Designing a nanobody against a LuxR family regulator

The target is a LuxR family transcriptional regulator from Brevibacterium, possibly a single domain of it.

Target sequence: MMTDNPHIQNLGELAEELLQKARGASSGRAAHSVYSGRYLKQALLTLTAGTTMAEHDSPPEATLQVLQGSVALSSAEESWDLRAGDIMTIPPEGTDARRGDNRGVTLRVQVTQ

Starting nanobody: QVQLQESGGGLVQAGGSLRLSCAASGSDFDIDEMGWYRQAPGKEREFVAAILLEIFLAYADSVKGRFTISRDNAKNTVYLQMNSLKPEDTAVYYCAVELSQEDFTPYWGQGTQVTVSS

Structure prediction before any mutation:
């Protein structure tokens, strides 16, 4: 079988597909690797309402971008509300950040190596 | 191709602990996400825990606070530490891996049985 796959991906379409997968799953979560190269990795992550995630270790350089929906992020000292279109840089030393309540949000995570 | 080998299942008393392992082997694939799912008899497979790029840990509400997922990147191995086990945790536990080169196609292990008795 031959495919015409030019390595072009539409993140909006992927985000919609991933959200439907998450809504259909008992977990309320879904993830998808978009790109993994020598120096750069990107993934999409979808969380439905009531789903939380914890940050464990910060990578050397990383960003988090909200593609659709909204998410509340929190740390021991502060919280932030991010909405579609927002991007946040993740500091190298921010290992204690904790994600808050998420209501059907899709995130793009980009990490350098 | 990725080969997944789960281990660590078994029979344990309620309140006990088990540690599951899943080693991923194969040539030249980058693994961006590893996780655990479980399926009890007569029920649909459900999400348990996952780790993405060592940055994000996600847990099902039913296991939060009792289970801990971790990863040894050097060995492409994911672990699930299960504490305070309950009879409701009885299930076949499956390792799941998503490769950076493939769209929406997780690889599944064969599963390992966890049985929690009272």

The site spans target strands around R29 to S36, A43 to L45 and T52 to E55, with nearby loops and a helix bearing K21. Numbering is sequential along each chain, without an antibody scheme. All structures and outcomes here are computed rather than measured, so real binding may differ.

What verdict would you give D30E/L53A? Favourable: predicted binding goes up. Binder position 30 in CDR1 makes no steady contact either way. In CDR2, L53 only grazes target K41, whereas alanine rests on target S33. The pose shifts, bringing binder L52 against target R29 and binder E54 into a salt bridge with target K41, which may explain the gain. This mutant becomes the running best.

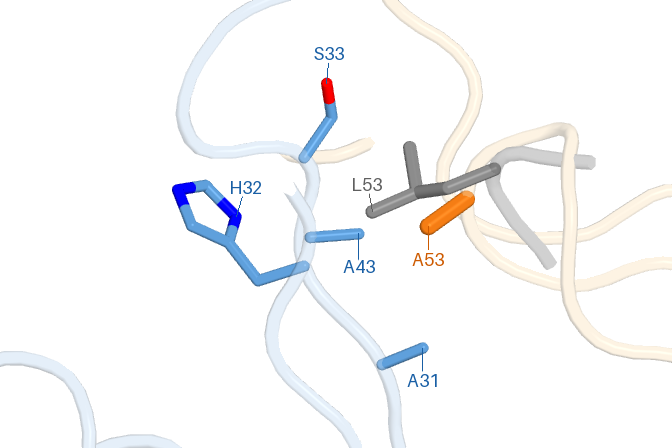
L53A near target A31, H32, S33 and A43, with the old binder laid onto the new pose (old side chain gray, new orange, target blue). Each close-up shows one of several predicted models, with close polar atoms joined by dashes; the text counts only contacts that most of the models share.

Does D32S/A58G leave binding intact? No, predicted binding is impaired, and no reliable pose emerges. Binder D32 in CDR1 lightly touches target K21 and A31 to S33, while binder A58 packs against target R29 and M53. Both replacements shrink a side chain, and either could be responsible.

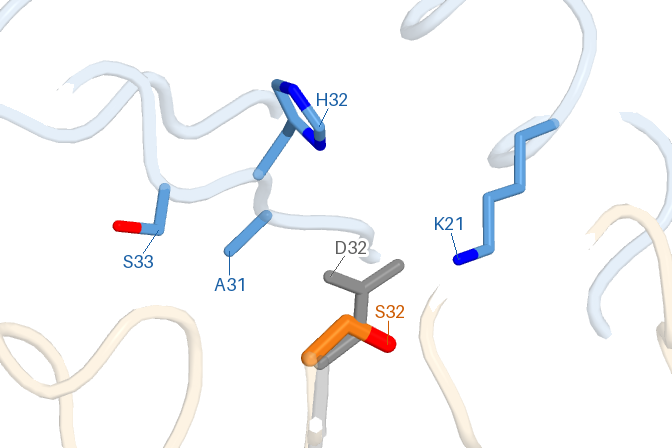
D32S laid onto the earlier pose, near target K21, A31, H32 and S33.

Is E54Q/A58T a neutral change? No, it is predicted to be detrimental. Binder E54 hydrogen-bonds to target S36 and forms a salt bridge with target K41, but uncharged glutamine merely leans on that lysine. Binder T58 keeps alanine's packing and adds a hydrogen bond to the target T52 backbone, apparently too little compensation.

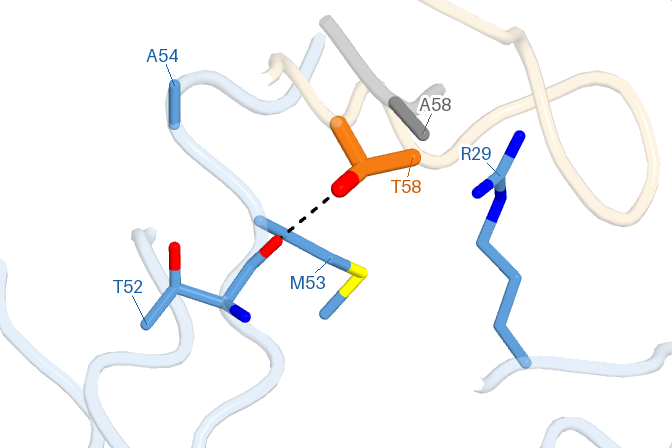
A58T near target R29, T52, M53 and A54.

Could L52P/A53S cost the binder some grip? Yes, the modelled grip loosens sharply, leaving no dependable pose. Binder L52 lies against target R29, A31 and M53, and binder A53 against target S33. Proline may distort CDR2, though serine's share is unknown.

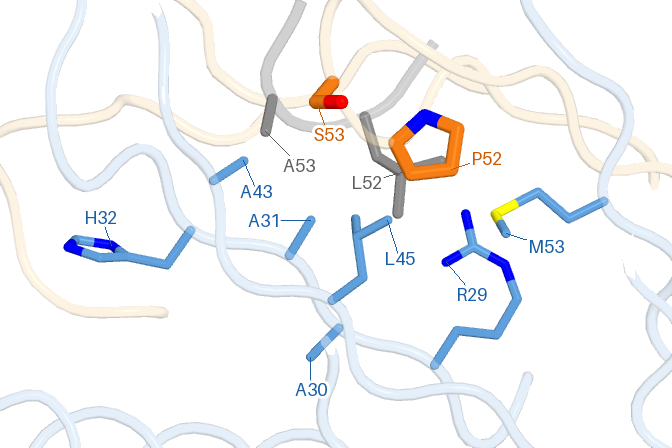
L52P/A53S near target R29 to H32, A43, L45 and M53.

Does L52Y/A53L/A58G gain or lose affinity? It gains a great deal of predicted affinity. Binder Y52 meets the same residues as leucine, probably covering them more fully. The restored binder L53 reaches target A31 and A43, while binder G58 only brushes target R29 and T52. Hydrogen bonds also appear from binder E30, D32 and framework F47 to target S36, S33 and S26, respectively. The replacements share the credit and all enter the running best.

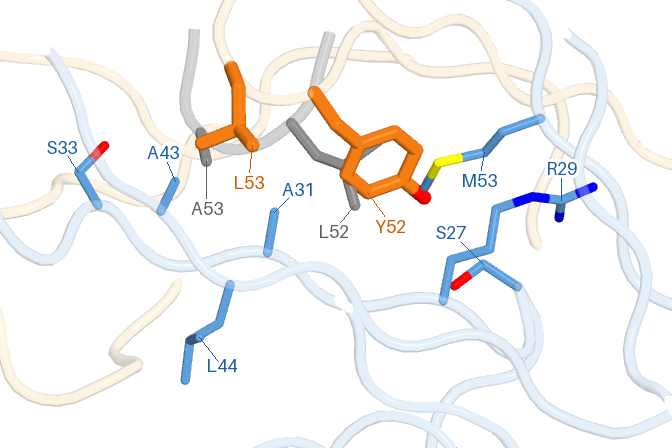
L52Y/A53L near target R29, A31, S33, A43 and M53.

How should D32Q/Y52F rank against the running best? Far below it in predicted binding, with no settled pose. Binder D32 hydrogen-bonds to target H32 and S33, an arrangement that longer, neutral glutamine may not fit. Binder Y52, packed on target R29, A31 and M53, also loses its hydroxyl, so the cause is uncertain.

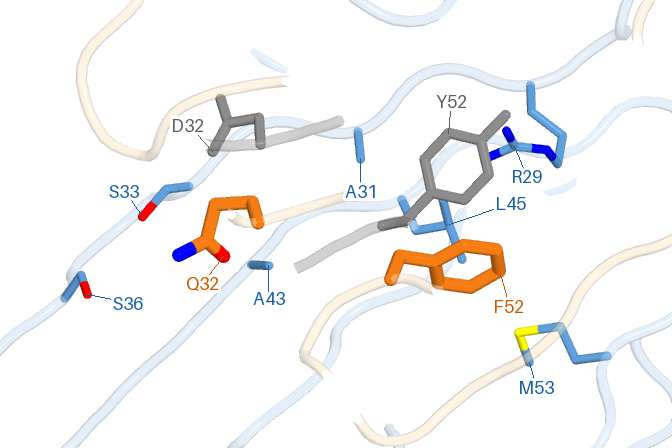
D32Q/Y52F near target R29, A31, S33, S36 and M53.

What is your verdict on I55E/L57T in CDR2? Favourable, since computed binding rises. Binder positions 55 and 57 keep their backbone hydrogen bonds to target H56 and A54, although the new glutamate sits near the like-charged target E55. Binder E30 and L53 gain contact with target S33, while binder D32 loses a hydrogen bond to it and binder K64 loses one to target T52. These mixed changes do not clearly explain the improvement. Both replacements join the running best.

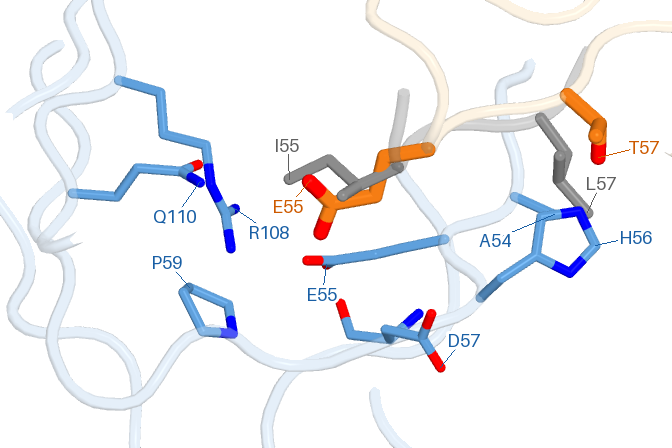
I55E/L57T near target A54 to D57, R108 and Q110.

Does binding survive Y52F/T57P/S100R intact? No, it is predicted to suffer badly. Proline lacks an amide hydrogen, and binder position 57 loses its backbone bond to target A54. The pose shifts, moving binder F52 off target R29 and M53 toward S33 and A43, and binder E30 loses its hydrogen bonds. In CDR3, R100 packs on target S33, which serine only grazes. A new salt bridge from binder E33 to target R29 does not rescue the mutant.

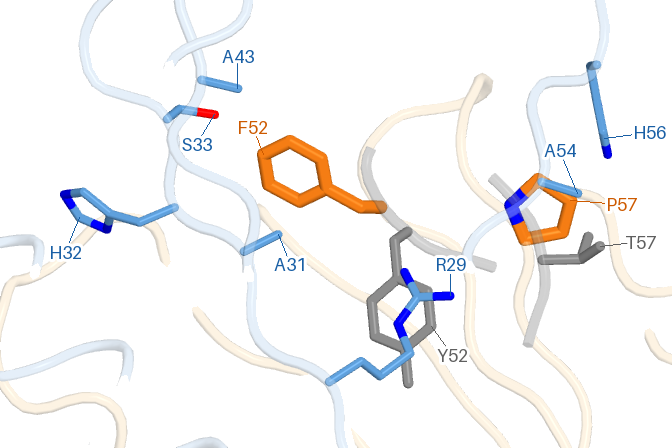
Y52F/T57P, with the old binder's residues and their replacements near target R29, A31 to S33, A43, A54 and H56.

Is F56N/T57I/Y59D neutral for binding? No, the prediction is strongly detrimental, and the pose becomes uncertain. Binder F56 nestles among target L45, M53, E55, R98 and R108, a space that small, polar asparagine probably fills poorly. Binder T57 and Y59 make backbone hydrogen bonds with target A54 and R29, which could also be disturbed.

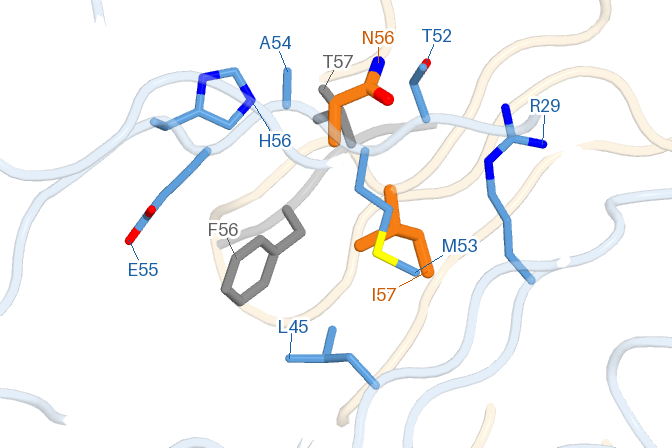
F56N/T57I laid onto the earlier pose, near target L45 and T52 to H56.

Could Q101N/E102R in CDR3 weaken the grip? No, the expected grip stays about the same. Neither original residue touches the target steadily, nor does the asparagine. Binder R102 packs on target M2, L14 and H32, hydrogen-bonds to target Q9 and forms a salt bridge with target E17. Extra contacts need not bring a gain, and the running best stands.

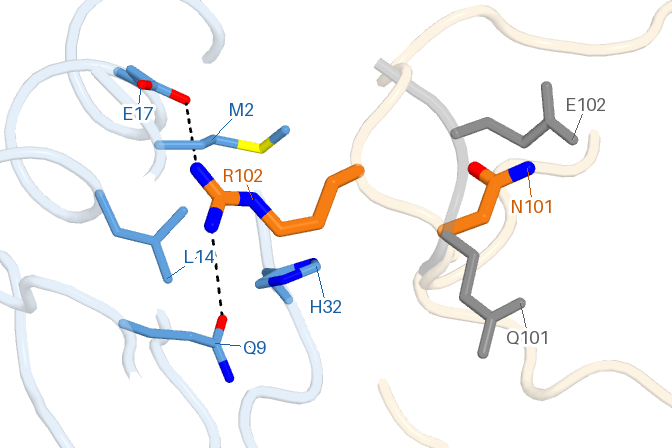
Q101N/E102R near target M2, Q9, L14, E17 and H32, with the old binder laid onto the new pose.

Will D32T/F56L gain affinity or lose it? It loses much of its predicted affinity. Binder T32 lacks aspartate's hydrogen bonds to target H32 and S33. Binder L56 still touches target L45, M53 and E55, but misses R98 and R108, which the aromatic ring reaches. Both losses plausibly matter, despite a new salt bridge between binder E55 and target R108.

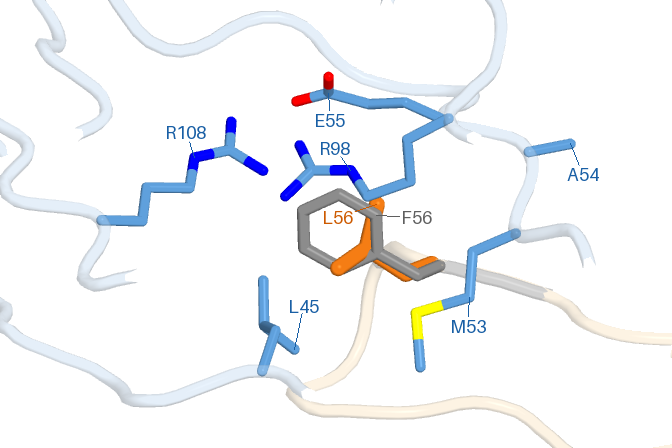
F56L near target L45, M53, E55, R98 and R108.

Where does Y52W/F56M/S100V rank beside the running best? Far below in modelled binding, without a trustworthy pose. Tryptophan may crowd target R29, A31 and M53, where tyrosine fits, and methionine cannot offer the flat face of binder F56. Binder S100 has only slight contact to lose.

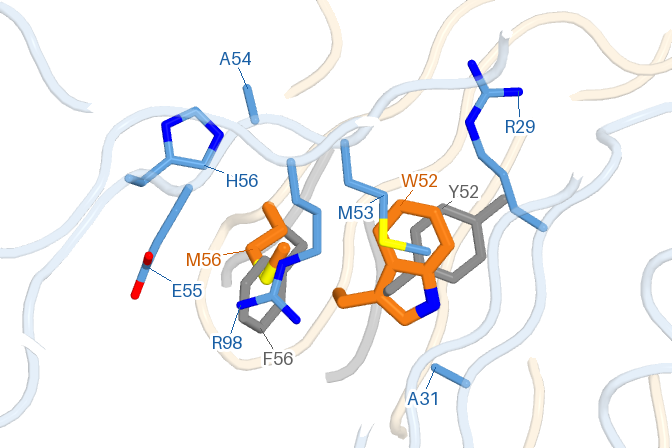
Y52W/F56M laid onto the earlier pose, near target R29, A31, M53, E55 and R98.

What verdict does E33R/L53I/S100G earn? Very unfavourable: predicted binding falls, and no clear pose is found. Binder E33 in CDR1 grazes target K21, which arginine might repel. Isoleucine changes the shape of binder L53, packed across target A31 to S33, A43 and L45, while glycine may loosen CDR3.

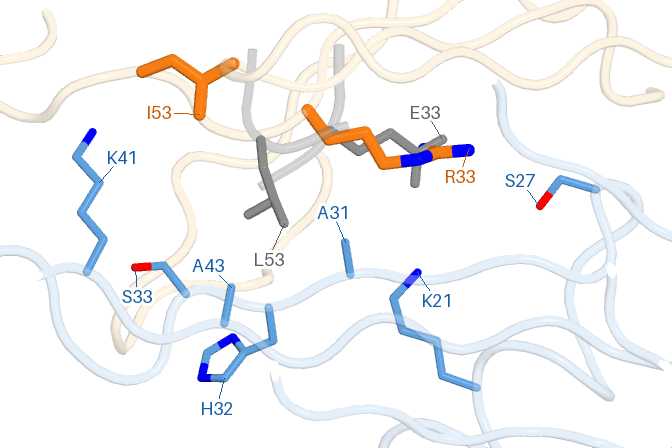
E33R/L53I laid onto the earlier pose, near target K21, A31 to S33 and A43.

Does E33L/Y52N/Y59M preserve binding? No, computed binding is severely impaired, and the nanobody docks differently. Binder L33 leaves target K21 for S33 and S36. Binder N52 trades tyrosine's packing for a hydrogen bond to the target S33 backbone, and binder M59 loses the bond to target R29. The new contacts seem a poor substitute.

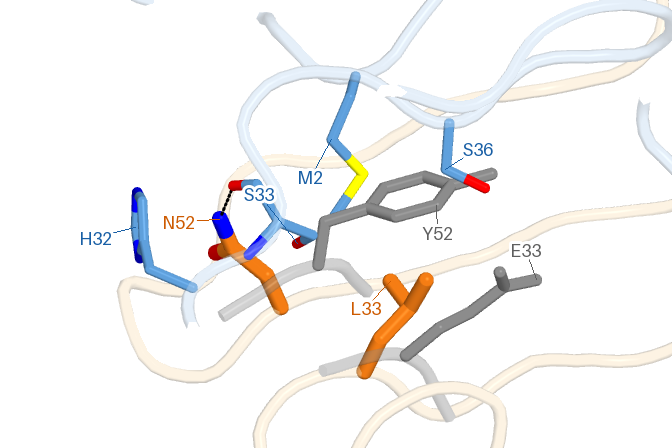
E33L/Y52N near target M2, H32, S33 and S36, with the old binder laid onto the new pose.

Is G58P/Y59I a neutral change? No, it is expected to be highly detrimental, with no reliable pose. Binder G58 skims target R29 and T52, and neighbouring binder Y59 makes a backbone hydrogen bond with target R29. Rigid proline and branched isoleucine may prevent this close approach.

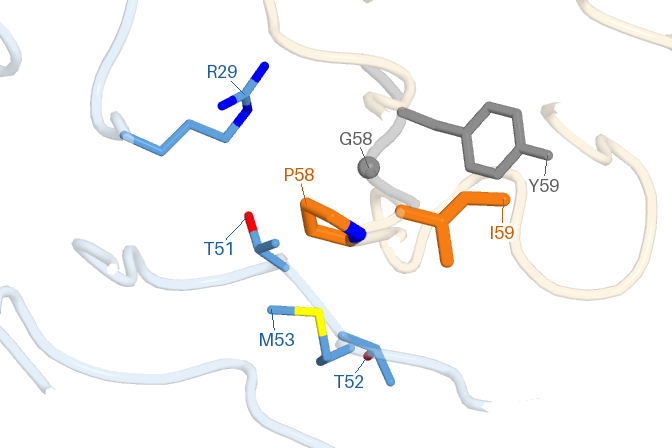
G58P/Y59I near target R29, T51, T52 and M53.

Could Y52D/F56L/S100N cost some grip? Yes, the predicted grip loosens greatly, and the pose is unresolved. Both aromatic rings flanking target M53 are gone, and aspartate probably suits the greasy surface of target A31 and M53 poorly. Binder S100 only brushes target H32 and S33, so its replacement may matter less.

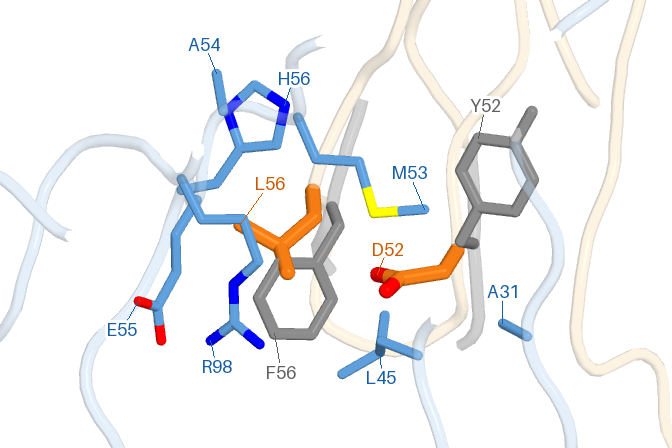
Y52D/F56L laid onto the earlier pose, near target A31, L45, M53, E55 and R98.

Does Y52F/L53I gain or lose affinity? It loses predicted affinity. Binder F52 keeps tyrosine's partners and adds target A30, while binder I53 misses target L45, which leucine reaches. That lost packing may contribute, but the missing hydroxyl cannot be excluded.

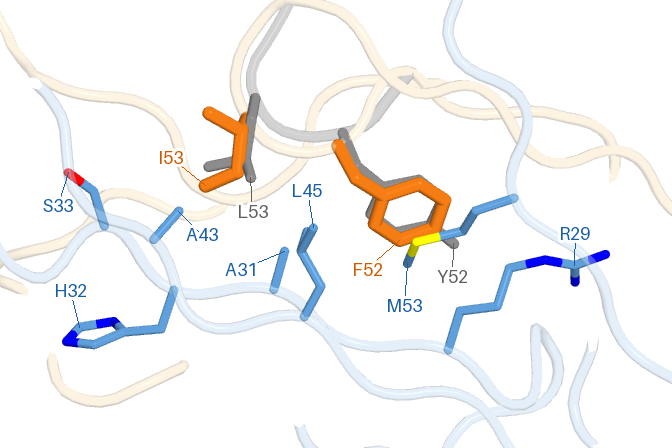
Y52F/L53I near target R29, A31 to S33, A43, L45 and M53.

The best design overall carries D30E/L52Y/I55E/L57T/A58G relative to the start, with L53 restored. It is predicted to bind far better, with a confidently modelled interface.

Final sequence: QVQLQESGGGLVQAGGSLRLSCAASGSDFEIDEMGWYRQAPGKEREFVAAIYLEEFTGYADSVKGRFTISRDNAKNTVYLQMNSLKPEDTAVYYCAVELSQEDFTPYWGQGTQVTVSS

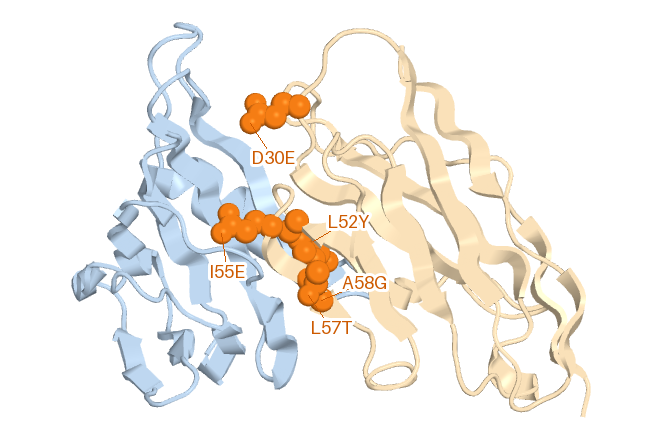
The whole final complex, with the target pale blue, the binder pale orange and side chains differing from the start as orange spheres.

Although no replacement is tested alone, the predictions favor an interface centred on CDR2: tyrosine at binder position 52 against target R29, A31 and M53, leucine at 53 reaching target A43 and L45, and phenylalanine at 56 among target M53, R98 and R108. Binder positions 55 and 57 pair with the target backbone and accept polar side chains, while glycine at 58 works in this setting beside Y59.

Around that core, they favor keeping acidic binder residues 30 and 32 to hydrogen-bond with target H32, S33 and S36, along with binder E54. Binder F47 meets target S26 and S27, and binder E98 and F104 hold the helix around target K21. The changes to avoid, judging from these predictions, are proline in CDR2, replacing either core aromatic residue, and giving up the aspartate at binder position 32.